A glutamate on one of the target's helices stood out in this binding site, because it met the binder's backbone just where a helix began. Around it lay aromatic side chains, a pair of prolines and a loop rich in positive charge. The target was a GyrI-like domain-containing protein from Actinomycetota, and the binder was a three-helix miniprotein of 73 residues.

Target sequence: MSERIPDDVAAMLIERDETQVMFLRTTDDPAKIGGLWERLEALVGLRGRKFFGAFDASTREYRVCVQVREDDDPSALGLESGTLPGGRYLRARLRGEPPEVYERIGPTFAALVKAARPDETRPSIEFYRHRDEIDLLLPVAESPAASHLANG

Starting binder: MYDFDDDDLEKMLKRFKKFLKKFKKFYKKNKDELTPEEKEEFEELIEKGENGKISFGLFRAMYYLYMRVLRRR

The predicted pose of the binder on its target:
Amino acid sequence: MSERIPDDVAAMLIERDETQVMFLRTTDDPAKIGGLWERLEALVGLRGRKFFGAFDASTREYRVCVQVREDDDPSALGLESGTLPGGRYLRARLRGEPPEVYERIGPTFAALVKAARPDETRPSIEFYRHRDEIDLLLPVAESPAASHLANG
Amino acid sequence: MYDFDDDDLEKMLKRFKKFLKKFKKFYKKNKDELTPEEKEEFEELIEKGENGKISFGLFRAMYYLYMRVLRRR
Repeated sequence: MSERIPDDVAAMLIERDETQVMFLRTTDDPAKIGGLWERLEALVGLRGRKFFGAFDASTREYRVCVQVREDDDPSALGLESGTLPGGRYLRARLRGEPPEVYERIGPTFAALVKAARPDETRPSIEFYRHRDEIDLLLPVAESPAASHLANG
Repeated sequence: MYDFDDDDLEKMLKRFKKFLKKFKKFYKKNKDELTPEEKEEFEELIEKGENGKISFGLFRAMYYLYMRVLRRR
């Protein structure tokens, strides 16, 4: 079967605002990424937090991110500060229980890349909404008619 | 809600404990067919899992290693 988006996973063009995050980073090495998630989660706790994975294909950097709240002090936690870029994304929403749902992340991104022209200047994003719901966000090139951004 | 709540954490913990048992059994069964690096990965992840901390990252890492070895069979 091809890498097309599964029929039960709706793909949708969305616009997102920039997100302020604090993060840890590593090279794209599966053996290191799990441990990095564990470190971040231990520092900030899971409850009441929004977690994002961000992969930059040009640098091969992976960031484990949590959205900053007003009372956070990233430097006190040993975390870097940064942003996840806003703009247009192709979203595929995965529904499923861990750990099996994680298997679908890679193939779904591969299908999204075939369905849309990626914007290689921004990272792809994994937004962990709940234990059983993950938004996969592929940055996509702006529409030629995207005049609302010019009014910005 | 877009946040992890107590129900999410409870269900996650139950699934994690169940998978950890399966993961350890799989390691013992397949140990002789693993590279030295893979053995080290399994043993590190098992040690972390047995410390009782719940982590999506740990769960994800365990599952990817499990599936990588399983698909090779």

All structures and binding effects described here were computed, and none was measured. Each design was compared with the baseline, the best binder up to that point. Substituted residues belong to the binder, and their contact partners belong to the target unless stated otherwise.

The first design was Phe19→Met + Tyr63→Asn. Phe19, in helix 1, rested on Pro99, while Tyr63, in helix 3, covered Pro99 and Glu100 and hydrogen-bonded to Glu103. With these substitutions installed, the binder was predicted to be inferior. It could not be placed reliably, perhaps because removing both rings left Pro99 poorly covered.

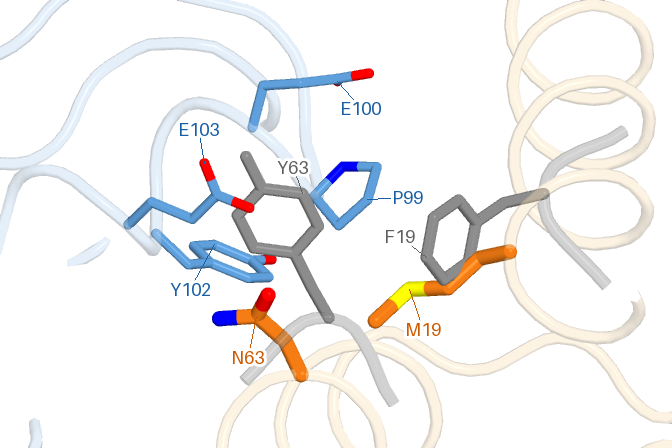
Tyr63→Asn and Phe19→Met near Pro99, Glu100 and Glu103, with old side chains gray, new ones orange and target residues blue. Throughout, dashed lines are the polar contacts of just the one model drawn; the text follows the consensus of the predictions, so the two can differ.

Phe59→Ile + Arg60→Ile changed neighbors in helix 3. Phe59 lay against Pro98 and Pro99, and Arg60 ran along Tyr102 to a salt bridge with Glu126 and a hydrogen bond with Tyr128. The variant was predicted to bind less strongly. Its position was uncertain, though a short, branched isoleucine would be unlikely to match arginine's reach.

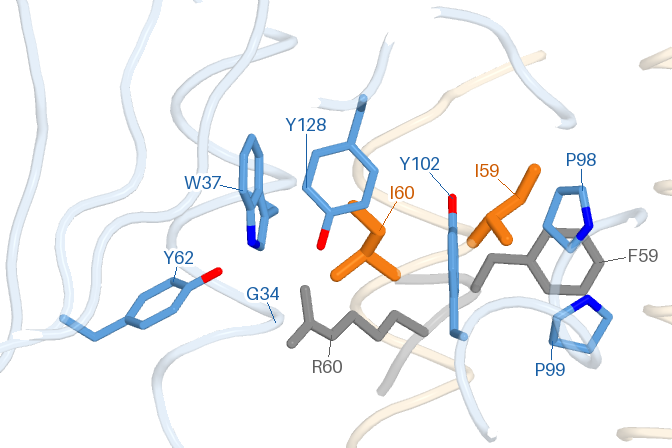
Arg60→Ile and Phe59→Ile beside Pro98, Pro99, Tyr102 and Tyr128.

Phe19→His + Glu41→Arg + Phe59→Tyr + Arg60→Trp altered the same proline and tyrosine contacts, along with the binder's own Glu41, which grazed Ala31 from helix 2. Predicted binding fell far below the baseline. No dependable model emerged, so crowding by the larger rings remained a guess.

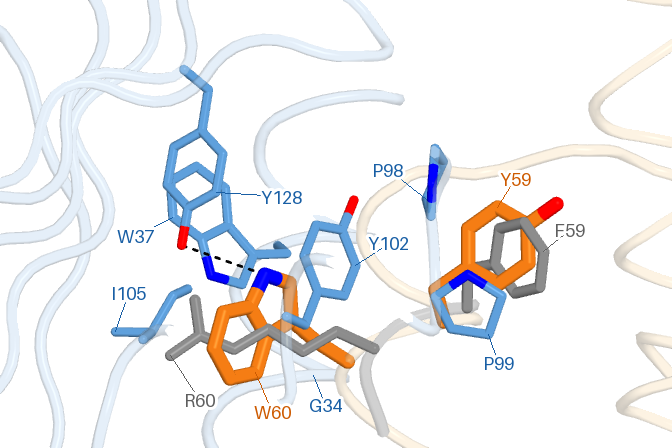
Arg60→Trp and Phe59→Tyr near Trp37, Pro98, Pro99 and Tyr102.

In Phe56→Asn + Met67→Lys, both sites were in helix 3. Phe56 touched Leu46 and gave a backbone hydrogen bond to the target's Glu41, the glutamate introduced above, while Met67 brushed Glu103. Judged against the baseline, the pair diminished predicted binding. The arrangement was unresolved, but asparagine would be a poor partner for leucine.

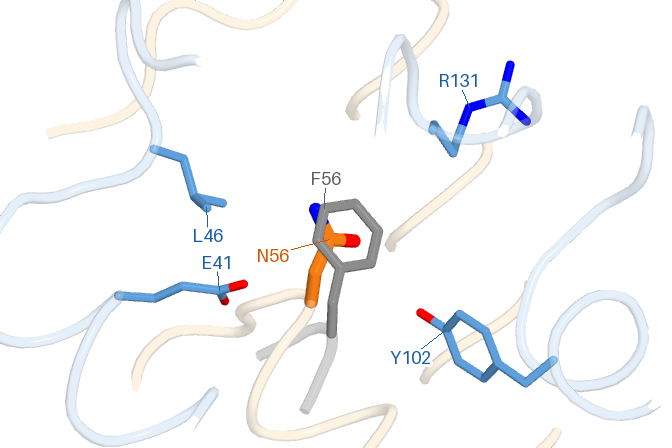
Phe56→Asn near the target's Glu41, Leu46 and Tyr102.

Phe4→Asn + Phe56→Asn again replaced the ring beside Leu46, together with one in the N-terminal loop that nestled among Leu46, Phe51, His130 and Arg131. With both installed, the binder was predicted to be far inferior. It found no reliable placement, plausibly because it had lost so much nonpolar surface.

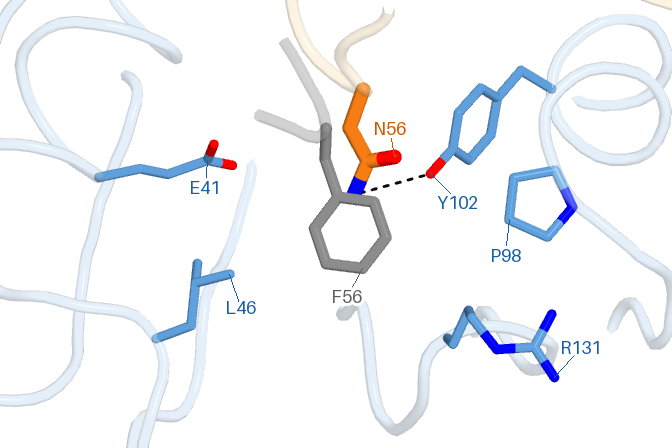
Phe56→Asn with Leu46, Pro98, Tyr102 and Arg131.

Ser55→Pro + Phe56→Asn combined that substitution with one just before helix 3, where Ser55 hydrogen-bonded to the target's Glu41. The variant was predicted to bind much less strongly, and its position was again unclear. Proline cannot donate a hydrogen bond, which may have compounded the loss of the ring, although Asn56 was never tested alone.

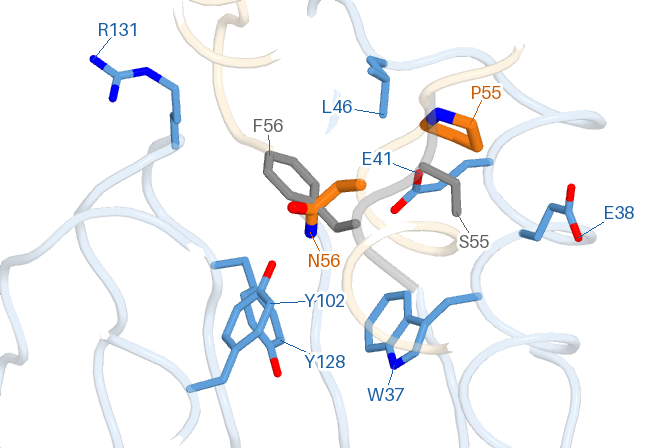
Phe56→Asn and Ser55→Pro near the target's Trp37, Glu41 and Leu46.

Phe59→Leu + Ala61→Gln changed the ring on Pro98 and Pro99 and a small helix 3 residue touching Gly34. Predicted binding rose far above the baseline, and both substitutions were carried forward. Leu59 kept the proline contacts, while Gln61 extended across Gly34 and Gly35 to hydrogen-bond with Glu38. Glycines leave a helix surface open, so the longer side chain may have filled unused space.

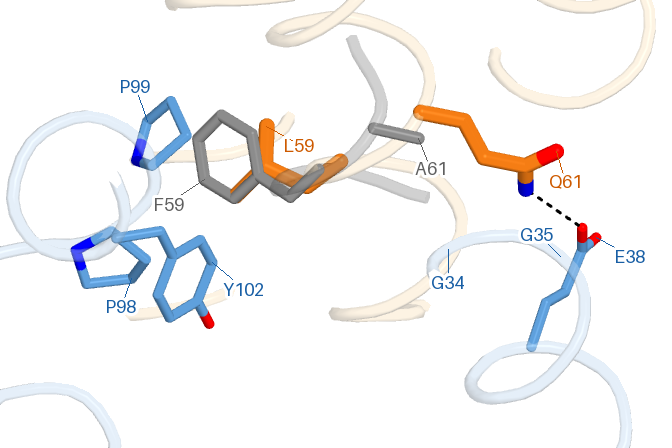
Phe59→Leu and Ala61→Gln against Gly34, Gly35, Glu38, Pro98 and Pro99.

Next came Lys11→Gln + Arg60→His. Lys11, in helix 1, sat against the like-charged Arg131, and Arg60 now touched Gly34, Trp37 and Tyr102 and hydrogen-bonded to Tyr128. Judged against the baseline, the pair greatly diminished predicted binding. Gln11 still touched Arg131, but His60 reached neither Trp37 nor Tyr128, a loss that seemingly outweighed any relief of repulsion.

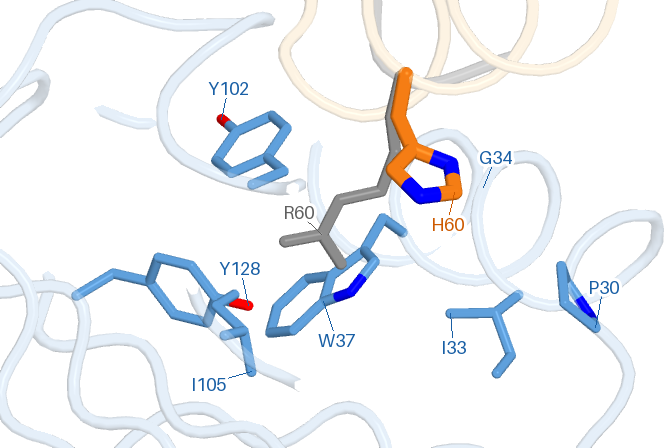
Arg60→His among Gly34, Trp37, Tyr102 and Tyr128.

Asp3→His + Phe56→Met replaced a loop residue beside Gly48 and Arg49 and the ring then touching Leu46, Pro98 and Arg131. With these installed, the binder was predicted to be superior and became the baseline. His3 made backbone hydrogen bonds to Arg129 and His130. Met56 kept its backbone bond to the target's Glu41 and lay against Tyr102, suggesting that a flexible nonpolar chain could replace the ring.

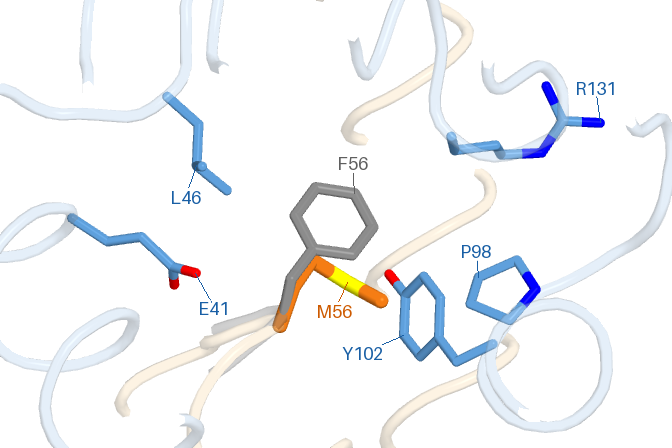
Phe56→Met near the target's Glu41, Leu46, Pro98, Tyr102 and Arg131.

Asp8→Leu + Gly57→Asn + Leu59→Gln + Gln61→His touched several patches. Asp8, in helix 1, hydrogen-bonded to His130 and formed a salt bridge with Arg131. Gly57 offered its backbone to the target's Glu41, Leu59 met the prolines, and Gln61 bonded to Glu38. The variant was expected to bind much less strongly. With no trustworthy model, no single cause could be assigned.

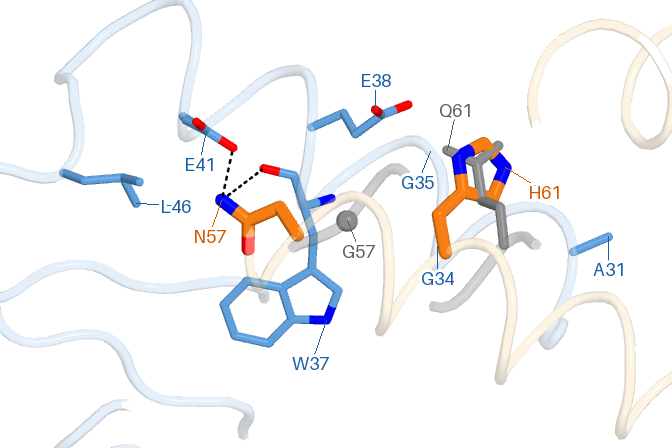
Gly57→Asn and Gln61→His near the target's Gly34, Gly35, Glu38 and Glu41.

Asp5→Gln + Asp8→Thr replaced a loop residue that skimmed His130 and the aspartate paired with Arg131. Predicted binding dropped far below the baseline. The complex was poorly defined, but removing negative charge beside an arginine was a plausible cause.

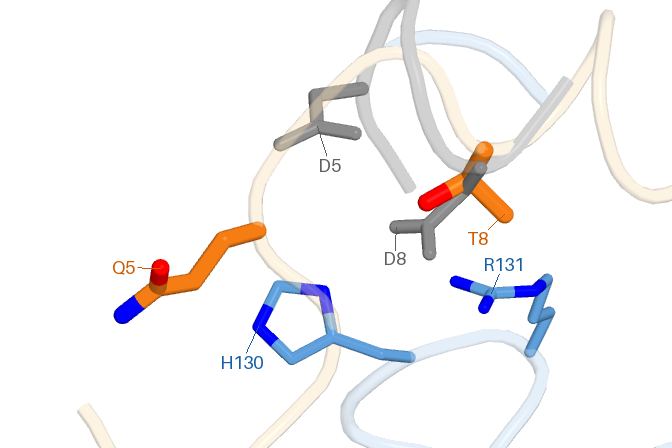
Asp8→Thr and Asp5→Gln near His130 and Arg131, with the variant laid onto the earlier design's pose.

In Phe4→His + Arg60→Tyr + Tyr64→Glu + Arg71→Lys, Phe4 had filled its pocket and bonded backbone to backbone with Gly48 and Arg49. Along helix 3, Arg60 met Trp37, Tyr102 and Tyr128, Tyr64 covered Pro30 and Ala31, and Arg71 paired with Glu103. Judged against the baseline, the set greatly diminished predicted binding. His4 retained only His130, Tyr60 missed Trp37 and Tyr128, and Glu64 and Lys71 made no lasting contact. The binder's His3 and Asp8 also lost hydrogen bonds, suggesting that its N-terminal segment had loosened.

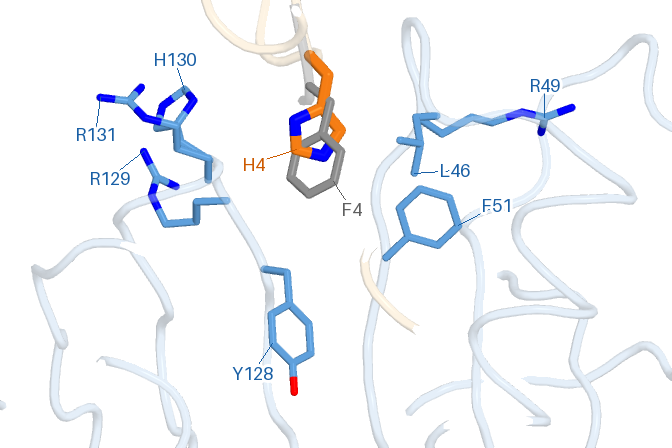
Phe4→His among Leu46, Phe51, Tyr128, His130 and Arg131.

Met1→Ser + Phe4→Trp + Leu9→Ile + Arg60→Met revisited the pocket at position 4 and the aromatic contacts at 60. Met1 touched Lys50, and Leu9, in helix 1, touched Leu46 and Arg47. With these installed, the binder was predicted to be superior, and all were kept. Ser1 made a backbone bond to His130, and Ile9 preserved leucine's contacts. Trp4 stayed in the pocket and hydrogen-bonded to the backbone of Tyr128, which phenylalanine's ring cannot do. Met60 lay against Trp37, Tyr102 and Tyr128, suggesting that a long, flexible chain mattered more there than charge.

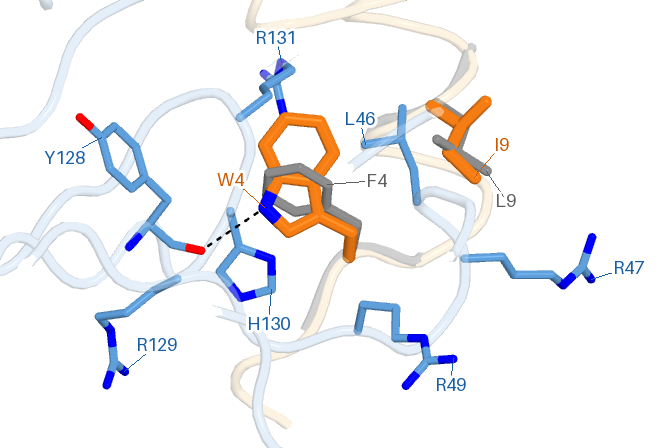
Phe4→Trp and Leu9→Ile beside Leu46, Arg47, Tyr128, His130 and Arg131.

Lys11→Glu + Met56→Gln reversed the charge beside Arg131 and replaced a methionine now touching Trp37, Tyr102 and Tyr128. The variant was predicted to bind less strongly. Glu11 lay near the like-charged Glu97, trading one repulsion for another. Gln56 hydrogen-bonded to Tyr102 but left Trp37, and the binder's Ile54 and Ser55 lost their contacts with the target's Leu46 and Glu41. As with asparagine, a polar amide seemed ill-suited to position 56.

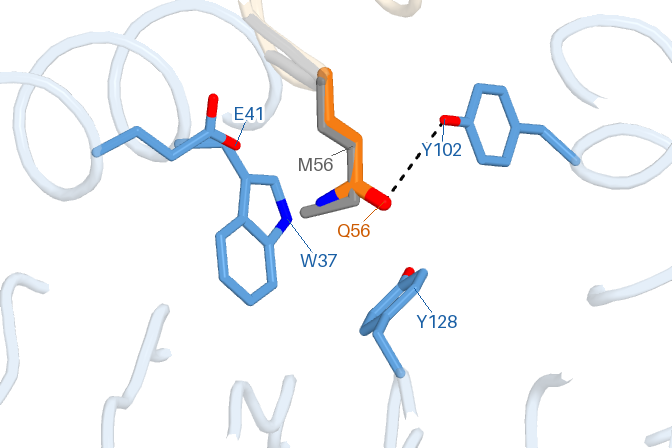
Met56→Gln near the target's Trp37, Glu41, Tyr102 and Tyr128.

His3→Gln + Tyr63→Lys changed the residue meeting Gly48 and His130 and the ring over Pro99, Glu100 and Glu103. Predicted binding was about level with the baseline, which stayed in place. Gln3 touched Gly48 and Lys50, while Lys63 kept Pro99 and formed a salt bridge with Glu103, perhaps compensating for the ring.

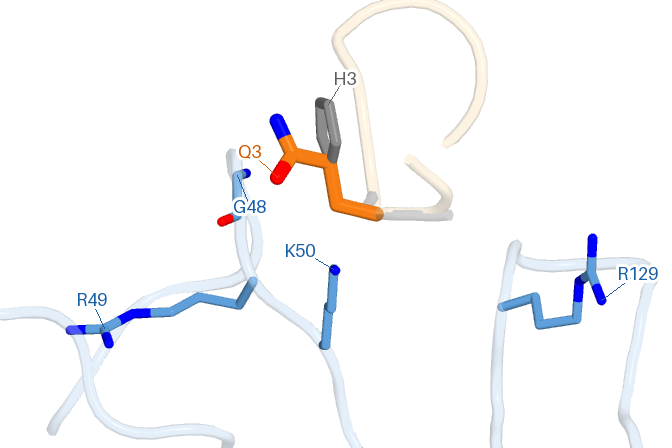
His3→Gln beside Gly48, Arg49, Lys50 and Arg129.

Asp8→Asn + Ser55→Lys + Leu59→Met + Tyr64→Met altered contacts with the target's Arg131, Glu41, paired prolines and Pro30–Ala31 loop, respectively. Judged against the baseline, the set greatly diminished predicted binding. Asn8 kept hydrogen bonds but lacked the salt bridge, Lys55 reached Glu41 through its backbone, Met59 stayed on the prolines, and Met64 lost steady contact. The missing charge at 8 and ring at 64 were both plausible causes.

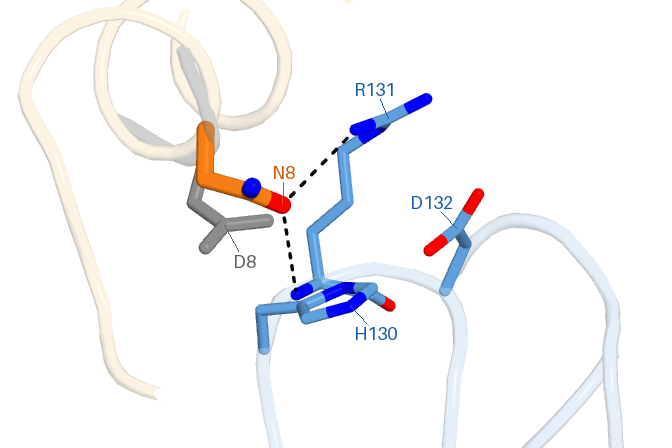
Asp8→Asn beside His130, Arg131 and Asp132.

Tyr2→Asn + Leu59→Val shortened a loop residue lying on Phe127 and Arg129 and the leucine on the prolines. With these installed, the binder was predicted to be about equivalent, and neither was kept. Asn2 held both contacts and hydrogen-bonded to Lys50, possibly offsetting Val59's loss of Pro98.

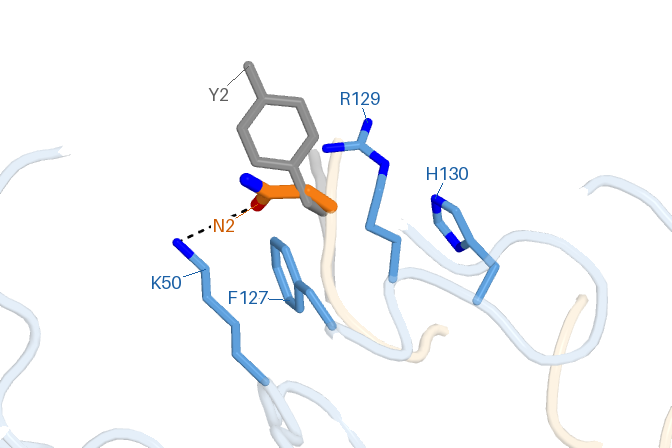
Tyr2→Asn near Lys50, Phe127 and Arg129.

In Met12→Leu + Arg15→Glu + Lys39→Arg, Met12 and Arg15 both met Pro98 from helix 1, and Arg15 also touched Glu97 and paired with Glu100. Lys39, in helix 2, had no stable partner. The variant was predicted to bind more strongly and became the baseline. Leu12 made only light contact, and Arg39 none that persisted. Glu15 formed a salt bridge with Arg131, and the binder's Lys18 gained one with Glu97. These pairings may have outweighed the repulsion between Glu15 and Glu97.

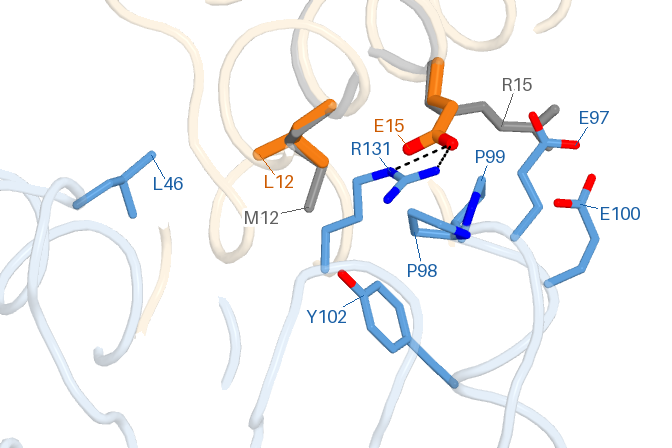
Arg15→Glu and Met12→Leu near Glu97, Pro98, Glu100 and Arg131.

That design was the best overall, with a confidently modelled interface and predicted binding far better than at the start.

Final binder: SYHWDDDDIEKLLKEFKKFLKKFKKFYKKNKDELTPEEREEFEELIEKGENGKISMGLLMQMYYLYMRVLRRR

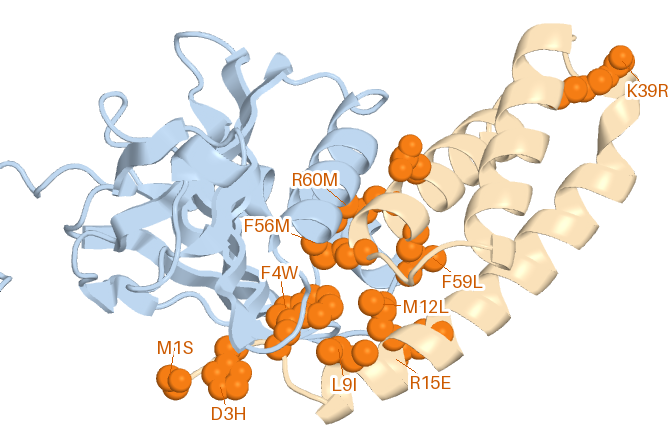
The final complex, with the target pale blue, the binder pale orange and side chains that differ from the start as orange spheres.

Because substitutions always came in groups, the preferences at individual positions remained inferences. The predictions favored a large aromatic, particularly tryptophan, at binder position 4, among the target's Leu46, Phe51 and His130. They favored acidic residues at 8 and 15 facing Arg131, and flexible, nonpolar methionines at 56 and 60 against Trp37, Tyr102 and Tyr128. Leucine at 59 suited the prolines, glutamine at 61 reached Glu38, and tyrosine at 64 covered Pro30 and Ala31. Ser55 and the backbone of 56 and 57 held the target's Glu41, while positions 2, 3 and 63 allowed some variety. The predictions argued against small polar residues at 4, amides at 56, rings or short branched chains at 60, and removing the charge at 8 or the serine at 55.